Researcher: The target is the fervidolysin-like N-terminal prodomain domain-containing protein from Haladaptatus, possibly just one domain of it: MANHGKGDSGRDTVEVNVGYDGTDGKNAAMDAAVEVVREFESLDVVTIRISREDWAELDDHPEIRYVEENGKTGA

The starting design is an antibody Fv, numbered sequentially along each chain: VH: QVQLVQSGAEVKKPGASVKVSCKASGYNFEESEMNWVRQAPGQGLEWMGWIIVLLELINYAQKVQGRVTMTADTSTSTAYMDLRSLRSDDTAVYYCARMISGSNSEGMDVWGQGTTVTVSS VL: DIVMTQTPLSLSVTPGQPASISCKSSQSLSIRDNNYYLYWYLQKPGQPPQLLIYKNSNRFSGVPDRFSGSGSGTDFTLKISRVEAEDVGIYYCMQDKKLPYTFGQGTKVEIK

The two are predicted to dock like this:
Amino acid sequence: MANHGKGDSGRDTVEVNVGYDGTDGKNAAMDAAVEVVREFESLDVVTIRISREDWAELDDHPEIRYVEENGKTGA
Amino acid sequence: QVQLVQSGAEVKKPGASVKVSCKASGYNFEESEMNWVRQAPGQGLEWMGWIIVLLELINYAQKVQGRVTMTADTSTSTAYMDLRSLRSDDTAVYYCARMISGSNSEGMDVWGQGTTVTVSS
Amino acid sequence: DIVMTQTPLSLSVTPGQPASISCKSSQSLSIRDNNYYLYWYLQKPGQPPQLLIYKNSNRFSGVPDRFSGSGSGTDFTLKISRVEAEDVGIYYCMQDKKLPYTFGQGTKVEIK
Repeated sequence: MANHGKGDSGRDTVEVNVGYDGTDGKNAAMDAAVEVVREFESLDVVTIRISREDWAELDDHPEIRYVEENGKTGA
Repeated sequence: QVQLVQSGAEVKKPGASVKVSCKASGYNFEESEMNWVRQAPGQGLEWMGWIIVLLELINYAQKVQGRVTMTADTSTSTAYMDLRSLRSDDTAVYYCARMISGSNSEGMDVWGQGTTVTVSS
Repeated sequence: DIVMTQTPLSLSVTPGQPASISCKSSQSLSIRDNNYYLYWYLQKPGQPPQLLIYKNSNRFSGVPDRFSGSGSGTDFTLKISRVEAEDVGIYYCMQDKKLPYTFGQGTKVEIK
């Protein structure tokens, strides 16, 4: 509802961990989210579902330190 | 007092593996980044990756991707870095370093004493 | 990857004189409120690195006030107002704006 087309959860969306810096970074992550899955405030991280279209834009945001796909780390 | 204590020096042959431990105390082990940084003799510092236990999240530097595994044991507050298929250019001092993420970050504010790994025939 | 470039790579200083080290990043390290994802470390001979300056201009706990950081955007400077014998070692800048974290090449500071 708030973002055009972003309310279409489940299509072209992915769950990511977003490392942010400060309140402006947190708000940017929350605004990009199709769904907020969980917050880790002690780490300044939020887990969100995001469209792949919005992922690149969020990752370029100056108050966003990283956007990493959840459960996709190498081992 | 926040401390990181690493395992002792290792001498290995090419093709072997090494597992360096880093025991943490004095802080919330699960909620911080545990970074691994290495330094070849006479060279600068090279970031290898980090683990954030609470997030179940690991990021490896591309140069070591595929050969490194970073793990943690929360019951002993110990992080591990396992480097496989060792080559002579993996000879370095390996450091663990704690970093608090986000707006409270002061950088890598606590470092282990270093673990010398020598890879030679 | 953000490339961090330090100059000079080596510097010989008379005790009591100032020293200045430059660090340039290949991308802006700025965020709002003039905070920067930039850090300075000192590695004394035979020791692990130790944190000196975080977020460009904040001295870490216990660091003497003769150390100061300044700069903005892509251009950063560490200054030592009066070099002492205990300041000998290699100084590194680092960024944590983006993964992978990257260090400058280091600047070796010696007493002449």

How does it sit?

Modeller: All structures and binding effects here are computed, not measured. Heavy-chain CDR-H2 covers the target's hydrophobic Phe40, Leu43, Val45 and Tyr66, while CDR-H3 hydrogen-bonds to Asp44. The light-chain loops face a charged area of the target that includes Asp21, Glu63 and Arg65.

Researcher: Does light-chain Tyr101 to Glu improve on the starting design?

Modeller: No, predicted binding is on a par. This CDR-L3 tyrosine hydrogen-bonds to target Arg65, whereas glutamate finds no lasting partner despite its complementary charge. The start remains the incumbent, our best design so far.

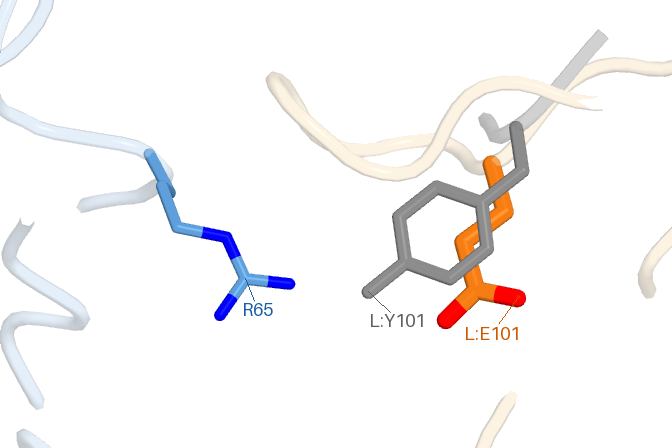
Light-chain Tyr101 to Glu beside target Arg65, with the old side chain gray, the new one orange and target residues blue. Here and below, any dashes link polar atoms that lie close in one sampled model; the text follows the consensus of the predictions, so the two can differ.

Researcher: Does heavy-chain Leu54 to Trp tend to improve or spoil binding?

Modeller: It seems to do neither in the predictions. Both side chains rest against target Phe40 and Leu43, so the extra bulk in CDR-H2 brings no new partner.

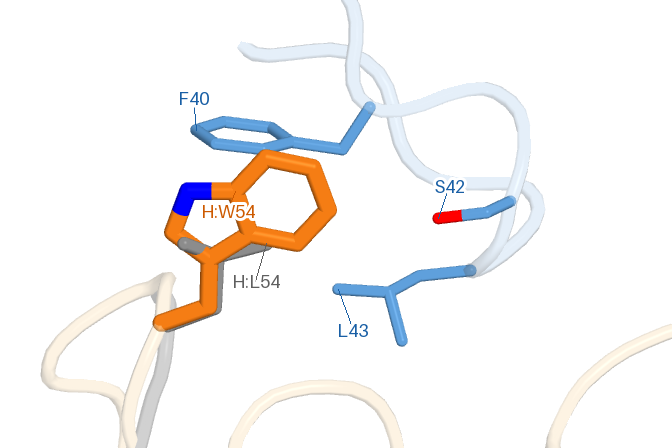
Heavy-chain Leu54 to Trp, with target Phe40, Ser42 and Leu43.

Researcher: Briefly, heavy-chain Ser101 to Pro and binding?

Modeller: No predicted effect. In CDR-H3, serine only grazes target Leu43, Asp44 and Arg65. Proline settles against Leu43, but that is not enough to displace the incumbent.

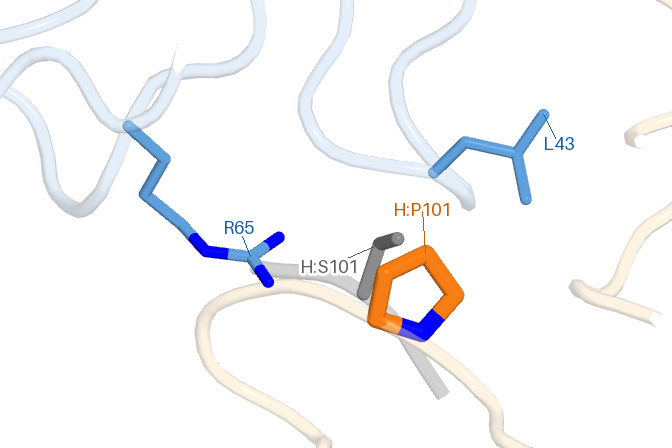
Heavy-chain Ser101 to Pro, with target Leu43 and Arg65.

Researcher: What does light-chain Ser30 to Tyr do to the strength of the complex?

Modeller: It greatly strengthens the modelled complex, and this design becomes the incumbent. Serine has no stable contact from this CDR-L1 position, while tyrosine lies against target Pro62. Aromatic rings pair well with proline, which may explain the gain. Elsewhere, heavy-chain Ile52 meets target Leu43. Target Asp21 gains a salt bridge and a backbone hydrogen bond from light-chain Arg32, while losing its hydrogen bond to light-chain Tyr37.

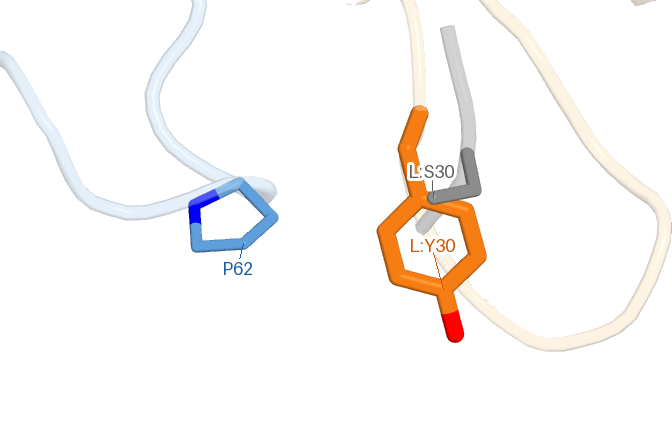
Light-chain Ser30 to Tyr, with target Pro62.

Researcher: Does light-chain Asp96 to Ser, together with light-chain Leu99 to His, improve on that incumbent?

Modeller: No, predicted binding declines sharply. In CDR-L3, serine keeps the backbone hydrogen bond to target Arg65 but loses the salt bridge. Histidine still touches target Tyr66 and replaces packing against Glu68 with a hydrogen bond. The binder also shifts, and several heavy-chain contacts with target Leu43 disappear. The lost charge pair is a plausible cause, though this design cannot separate the swaps.

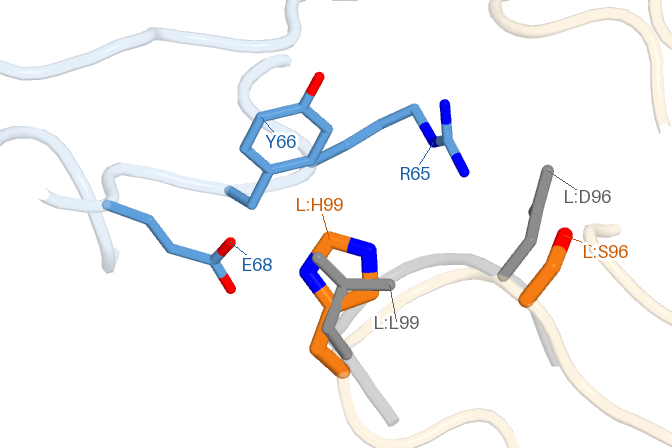
Light-chain Asp96 to Ser and Leu99 to His, with target Arg65, Tyr66 and Glu68.

Researcher: Does light-chain Ile31 to Val help or spoil binding?

Modeller: It is predicted to spoil it. Both residues sit against target Asp21 from CDR-L1, so the contacts do not explain why the smaller side chain does worse.

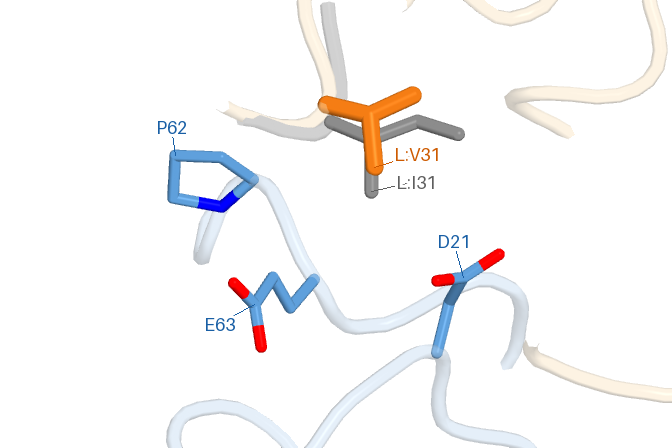
Light-chain Ile31 to Val, with target Asp21, Pro62 and Glu63.

Researcher: Light-chain Arg32 to Tyr and binding?

Modeller: Impairs it severely, by prediction. Arginine forms salt bridges with target Asp21 and Glu63 and hydrogen-bonds to the Asp21 backbone. Tyrosine retains only the packing against Glu63, and other contacts go too, including a salt bridge from light-chain Lys55 to target Asp21. This acidic patch appears to want a positive charge.

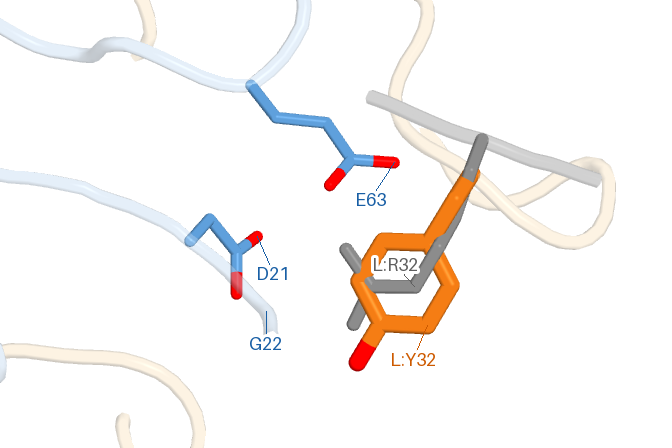
Light-chain Arg32 to Tyr, with target Asp21, Gly22 and Glu63.

Researcher: What does light-chain Tyr30 to Trp do to the complex?

Modeller: Nothing notable to its computed strength, so tyrosine stays. Tryptophan also covers target Pro62, although light-chain Arg32 stops packing against target Glu63. Either large aromatic seems to serve.

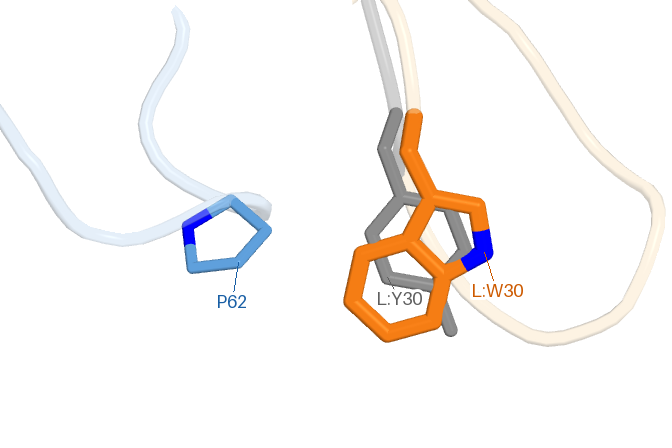
Light-chain Tyr30 to Trp, with target Pro62.

Researcher: Is binding better than the incumbent's with heavy-chain Ile52 to Phe and Ser101 to Ala?

Modeller: No, modelled binding declines. Both positions, in CDR-H2 and CDR-H3, still touch target Leu43, but the binder moves. Heavy-chain Leu54 and Leu55 come off that leucine, and heavy-chain Glu33 loses a salt bridge to target Arg65. New contacts with target Asn17, Asp21 and Glu68 apparently fail to compensate. Neither swap can be blamed alone.

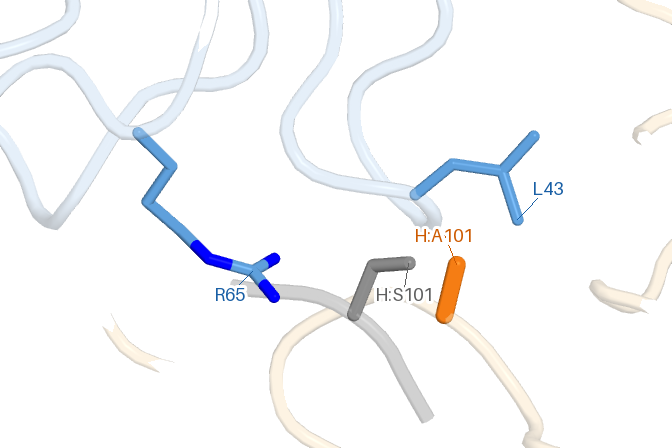
Heavy-chain Ser101 to Ala, with target Leu43 and Arg65.

Researcher: Does heavy-chain Ser101 to Arg with light-chain Tyr30 to His tend to improve or spoil binding?

Modeller: It spoils predicted binding badly. In the incumbent, the serine touches target Leu43 and the tyrosine covers target Pro62. The new design cannot be placed reliably on the target, so there are no contacts to explain the loss or apportion it.

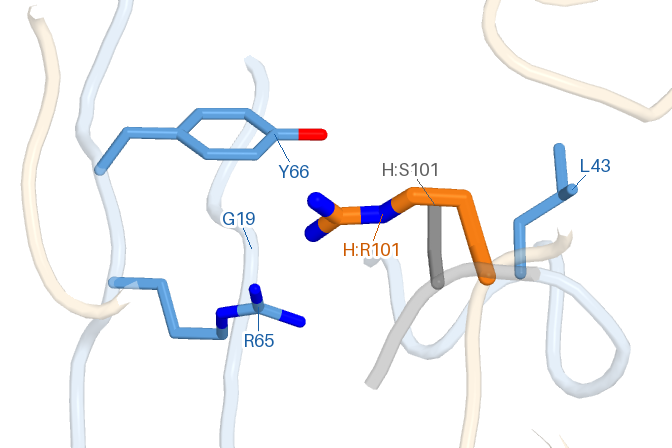
Heavy-chain Ser101 to Arg, with target Gly19, Leu43, Arg65 and Tyr66.

Researcher: In short, light-chain Tyr37 to Arg and binding?

Modeller: Improves it in the predictions, making this the incumbent. The CDR-L1 tyrosine lies against target Asp21 and Arg65 and hydrogen-bonds to the Pro62 backbone. Arginine gives up that bond but makes a salt bridge with Asp21, which seems to outweigh lying against the like-charged Arg65. Heavy-chain Ser101 and light-chain Lys98 also gain hydrogen bonds to the target backbone, at Leu43 and Ile64 respectively.

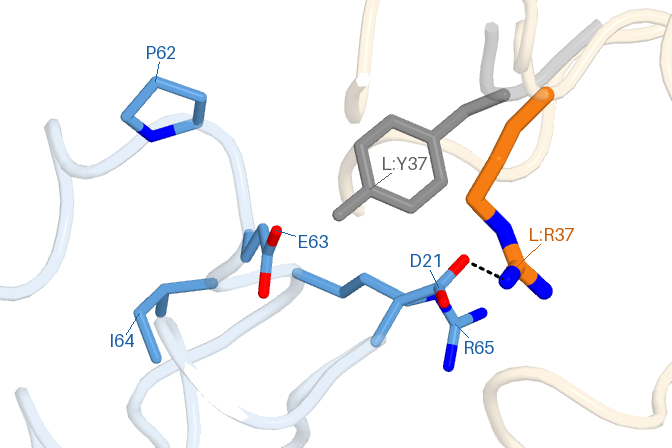
Light-chain Tyr37 to Arg, with target Asp21, Pro62 and Arg65.

Researcher: What do heavy-chain Leu55 to Val and Leu57 to Met do to the complex?

Modeller: They are predicted to strengthen it, and both join the incumbent. Valine keeps target Phe40 and Val45 but lets go of Leu43. Methionine keeps target Asn17 and trades Glu68 for Tyr66. An aromatic ring may suit this flexible, nonpolar side chain better than an acid would, but the credit belongs to the CDR-H2 pair.

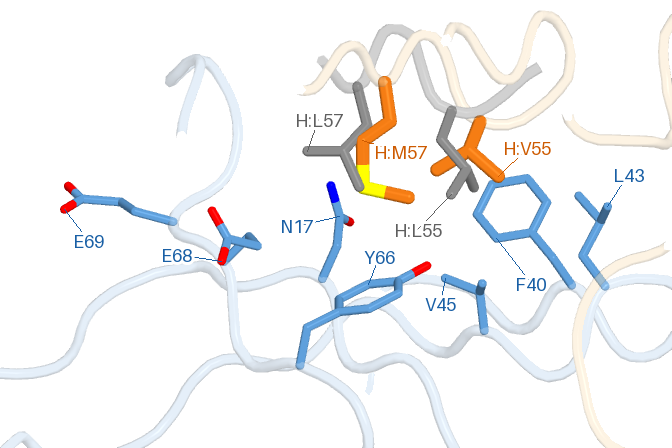
Heavy-chain Leu55 to Val and Leu57 to Met, with target Asn17, Phe40, Leu43, Val45, Tyr66 and Glu68.

Researcher: Does heavy-chain Leu54 to Ile improve on this incumbent?

Modeller: No, expected binding is about level, and leucine stays. Isoleucine holds on to target Phe40 and loses Leu43, suggesting that this position need not reach both.

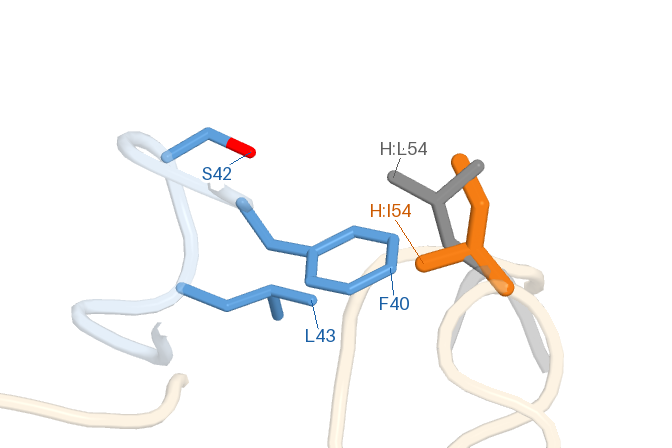
Heavy-chain Leu54 to Ile, with target Phe40, Ser42 and Leu43.

Researcher: Do heavy-chain Ile58 to Thr and Ser103 to Pro improve or spoil binding?

Modeller: Together they tend to spoil it in the model. Position 58 in CDR-H2 only skims the target either way. Ser103 in CDR-H3 touches target Asp21 and hydrogen-bonds to Asp44 through both backbone and side chain. Proline, with neither an amide hydrogen nor a hydroxyl, loses those bonds. Heavy-chain contacts with target Ser42 and Leu43 also drop away.

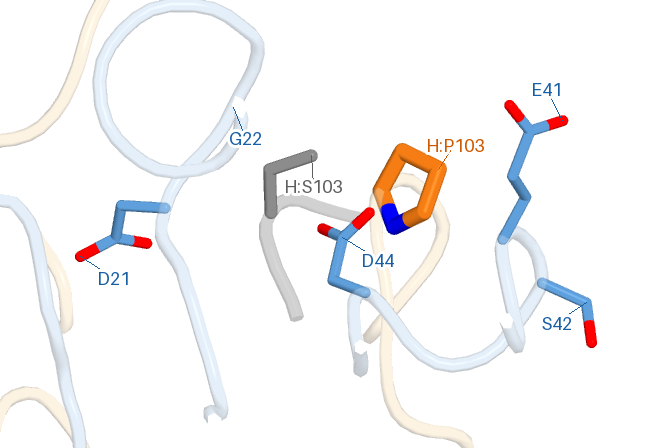
Heavy-chain Ser103 to Pro, with target Asp21, Glu41, Ser42 and Asp44.

Researcher: Heavy-chain Asn59 to Ser and binding?

Modeller: No computed effect. In the incumbent, this CDR-H2 asparagine merely brushes target Glu68, so there is probably little to lose when serine makes no lasting contact.

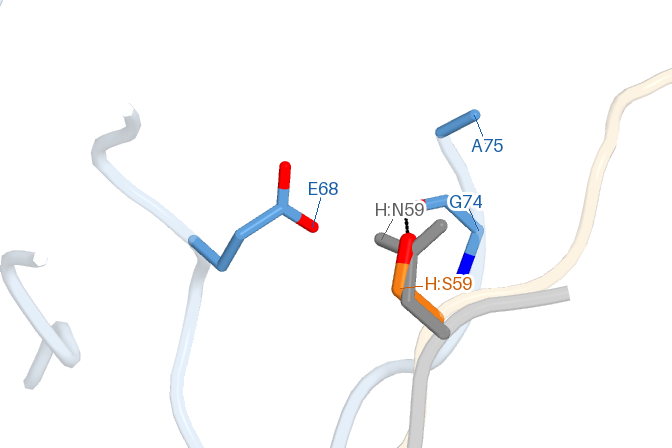
Heavy-chain Asn59 to Ser, with target Glu68, Gly74 and Ala75.

Researcher: What do heavy-chain Glu31 to Gln and Val55 to Glu do to the strength of the complex?

Modeller: They weaken the predicted complex. Glutamine in CDR-H1 preserves the hydrogen bond to target Ser42. Glutamate at 55 still touches target Phe40 but loses Val45, and heavy-chain Met57 leaves target Tyr66. A charge on the hydrophobic patch is a plausible problem, though neither swap is seen alone.

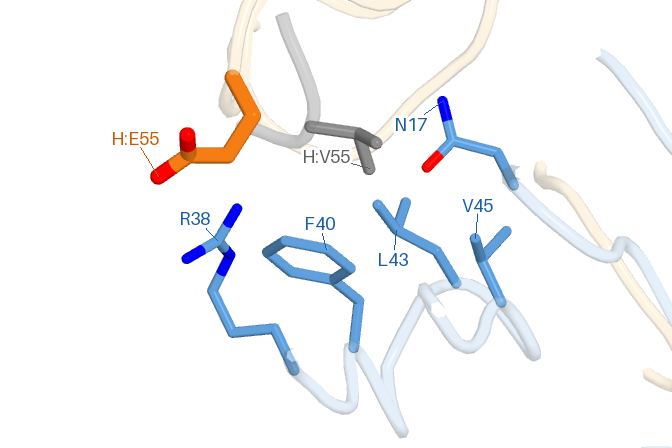
Heavy-chain Val55 to Glu, with target Phe40, Leu43 and Val45.

Researcher: Does heavy-chain Ile58 to Thr by itself improve on the incumbent?

Modeller: No, predicted binding is on a par. Both residues just graze target Thr73, and heavy-chain Ser103 stops touching target Asp21 at no evident cost. That points to Ser103 to Pro as the harmful half of the earlier pair, probably through the lost bonds to target Asp44.

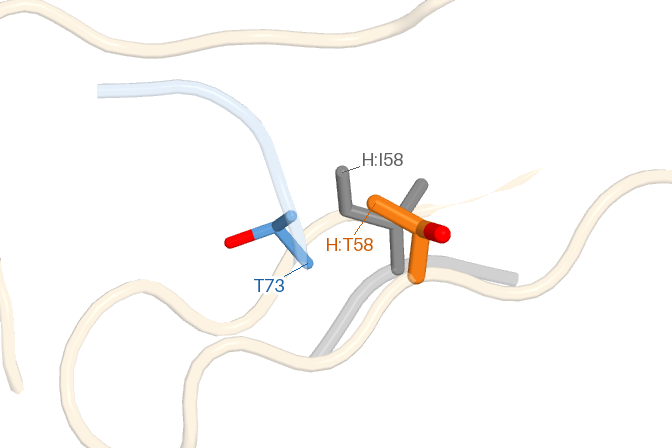
Heavy-chain Ile58 to Thr, with target Thr73.

Researcher: Does light-chain Asp96 to Ile tend to improve or spoil binding?

Modeller: It is expected to spoil it. Isoleucine loses both the salt bridge and the backbone hydrogen bond to target Arg65, and light-chain Lys98 loses contacts with target Ile64 and Arg65. As with the design carrying serine here, the result suggests that the negative charge matters.

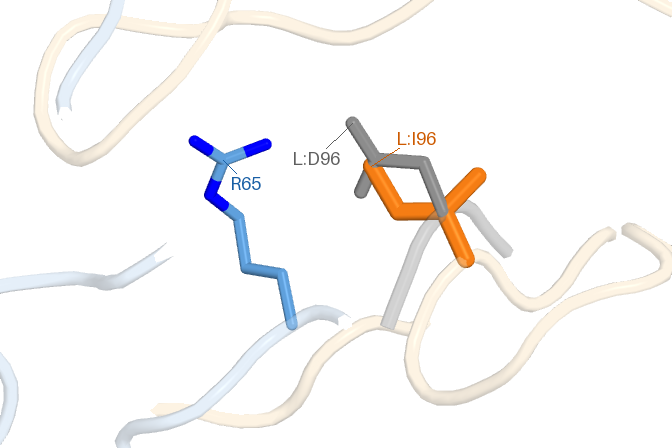
Light-chain Asp96 to Ile, with target Arg65.

Researcher: Which design comes out best overall?

Modeller: The one with light-chain Ser30 to Tyr and Tyr37 to Arg, plus heavy-chain Leu55 to Val and Leu57 to Met. It is predicted to bind far better than the start, with a confidently modelled interface. Its sequence is: VH: QVQLVQSGAEVKKPGASVKVSCKASGYNFEESEMNWVRQAPGQGLEWMGWIIVLVEMINYAQKVQGRVTMTADTSTSTAYMDLRSLRSDDTAVYYCARMISGSNSEGMDVWGQGTTVTVSS VL: DIVMTQTPLSLSVTPGQPASISCKSSQSLYIRDNNYRLYWYLQKPGQPPQLLIYKNSNRFSGVPDRFSGSGSGTDFTLKISRVEAEDVGIYYCMQDKKLPYTFGQGTKVEIK

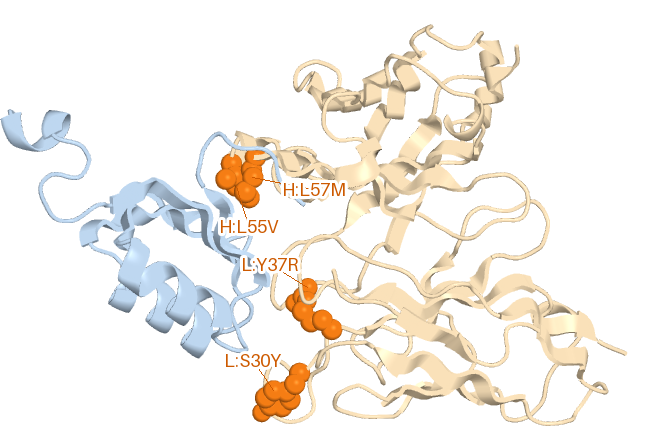
The whole final complex, with the target pale blue, the binder pale orange and side chains that differ from the start as orange spheres.

Researcher: So what does this target want from a binder?

Modeller: On the light-chain side, the predictions favor a large aromatic at 30, tyrosine or tryptophan, over target Pro62, and isoleucine rather than valine at 31. They also favor matched charges: arginines at 32 and 37 for target Asp21, with the former reaching Glu63 too, and aspartate at 96 for target Arg65.

On the heavy-chain side, they favor nonpolar CDR-H2 residues over target Phe40, Leu43, Val45 and Tyr66, notably valine at 55 paired with methionine at 57, and a serine at 103 that can hydrogen-bond to target Asp44. Heavy-chain 54 accepts other hydrophobic residues, while heavy-chain 58 and 59 and light-chain 101 tolerate their single swaps.

The predictions argue against removing the charges at light-chain 32 and 96, and against proline at heavy-chain 103. Less certainly, because the swaps come in pairs, they disfavor an acid at heavy-chain 55, phenylalanine at heavy-chain 52 with alanine at 101, and arginine at heavy-chain 101 with histidine at light-chain 30.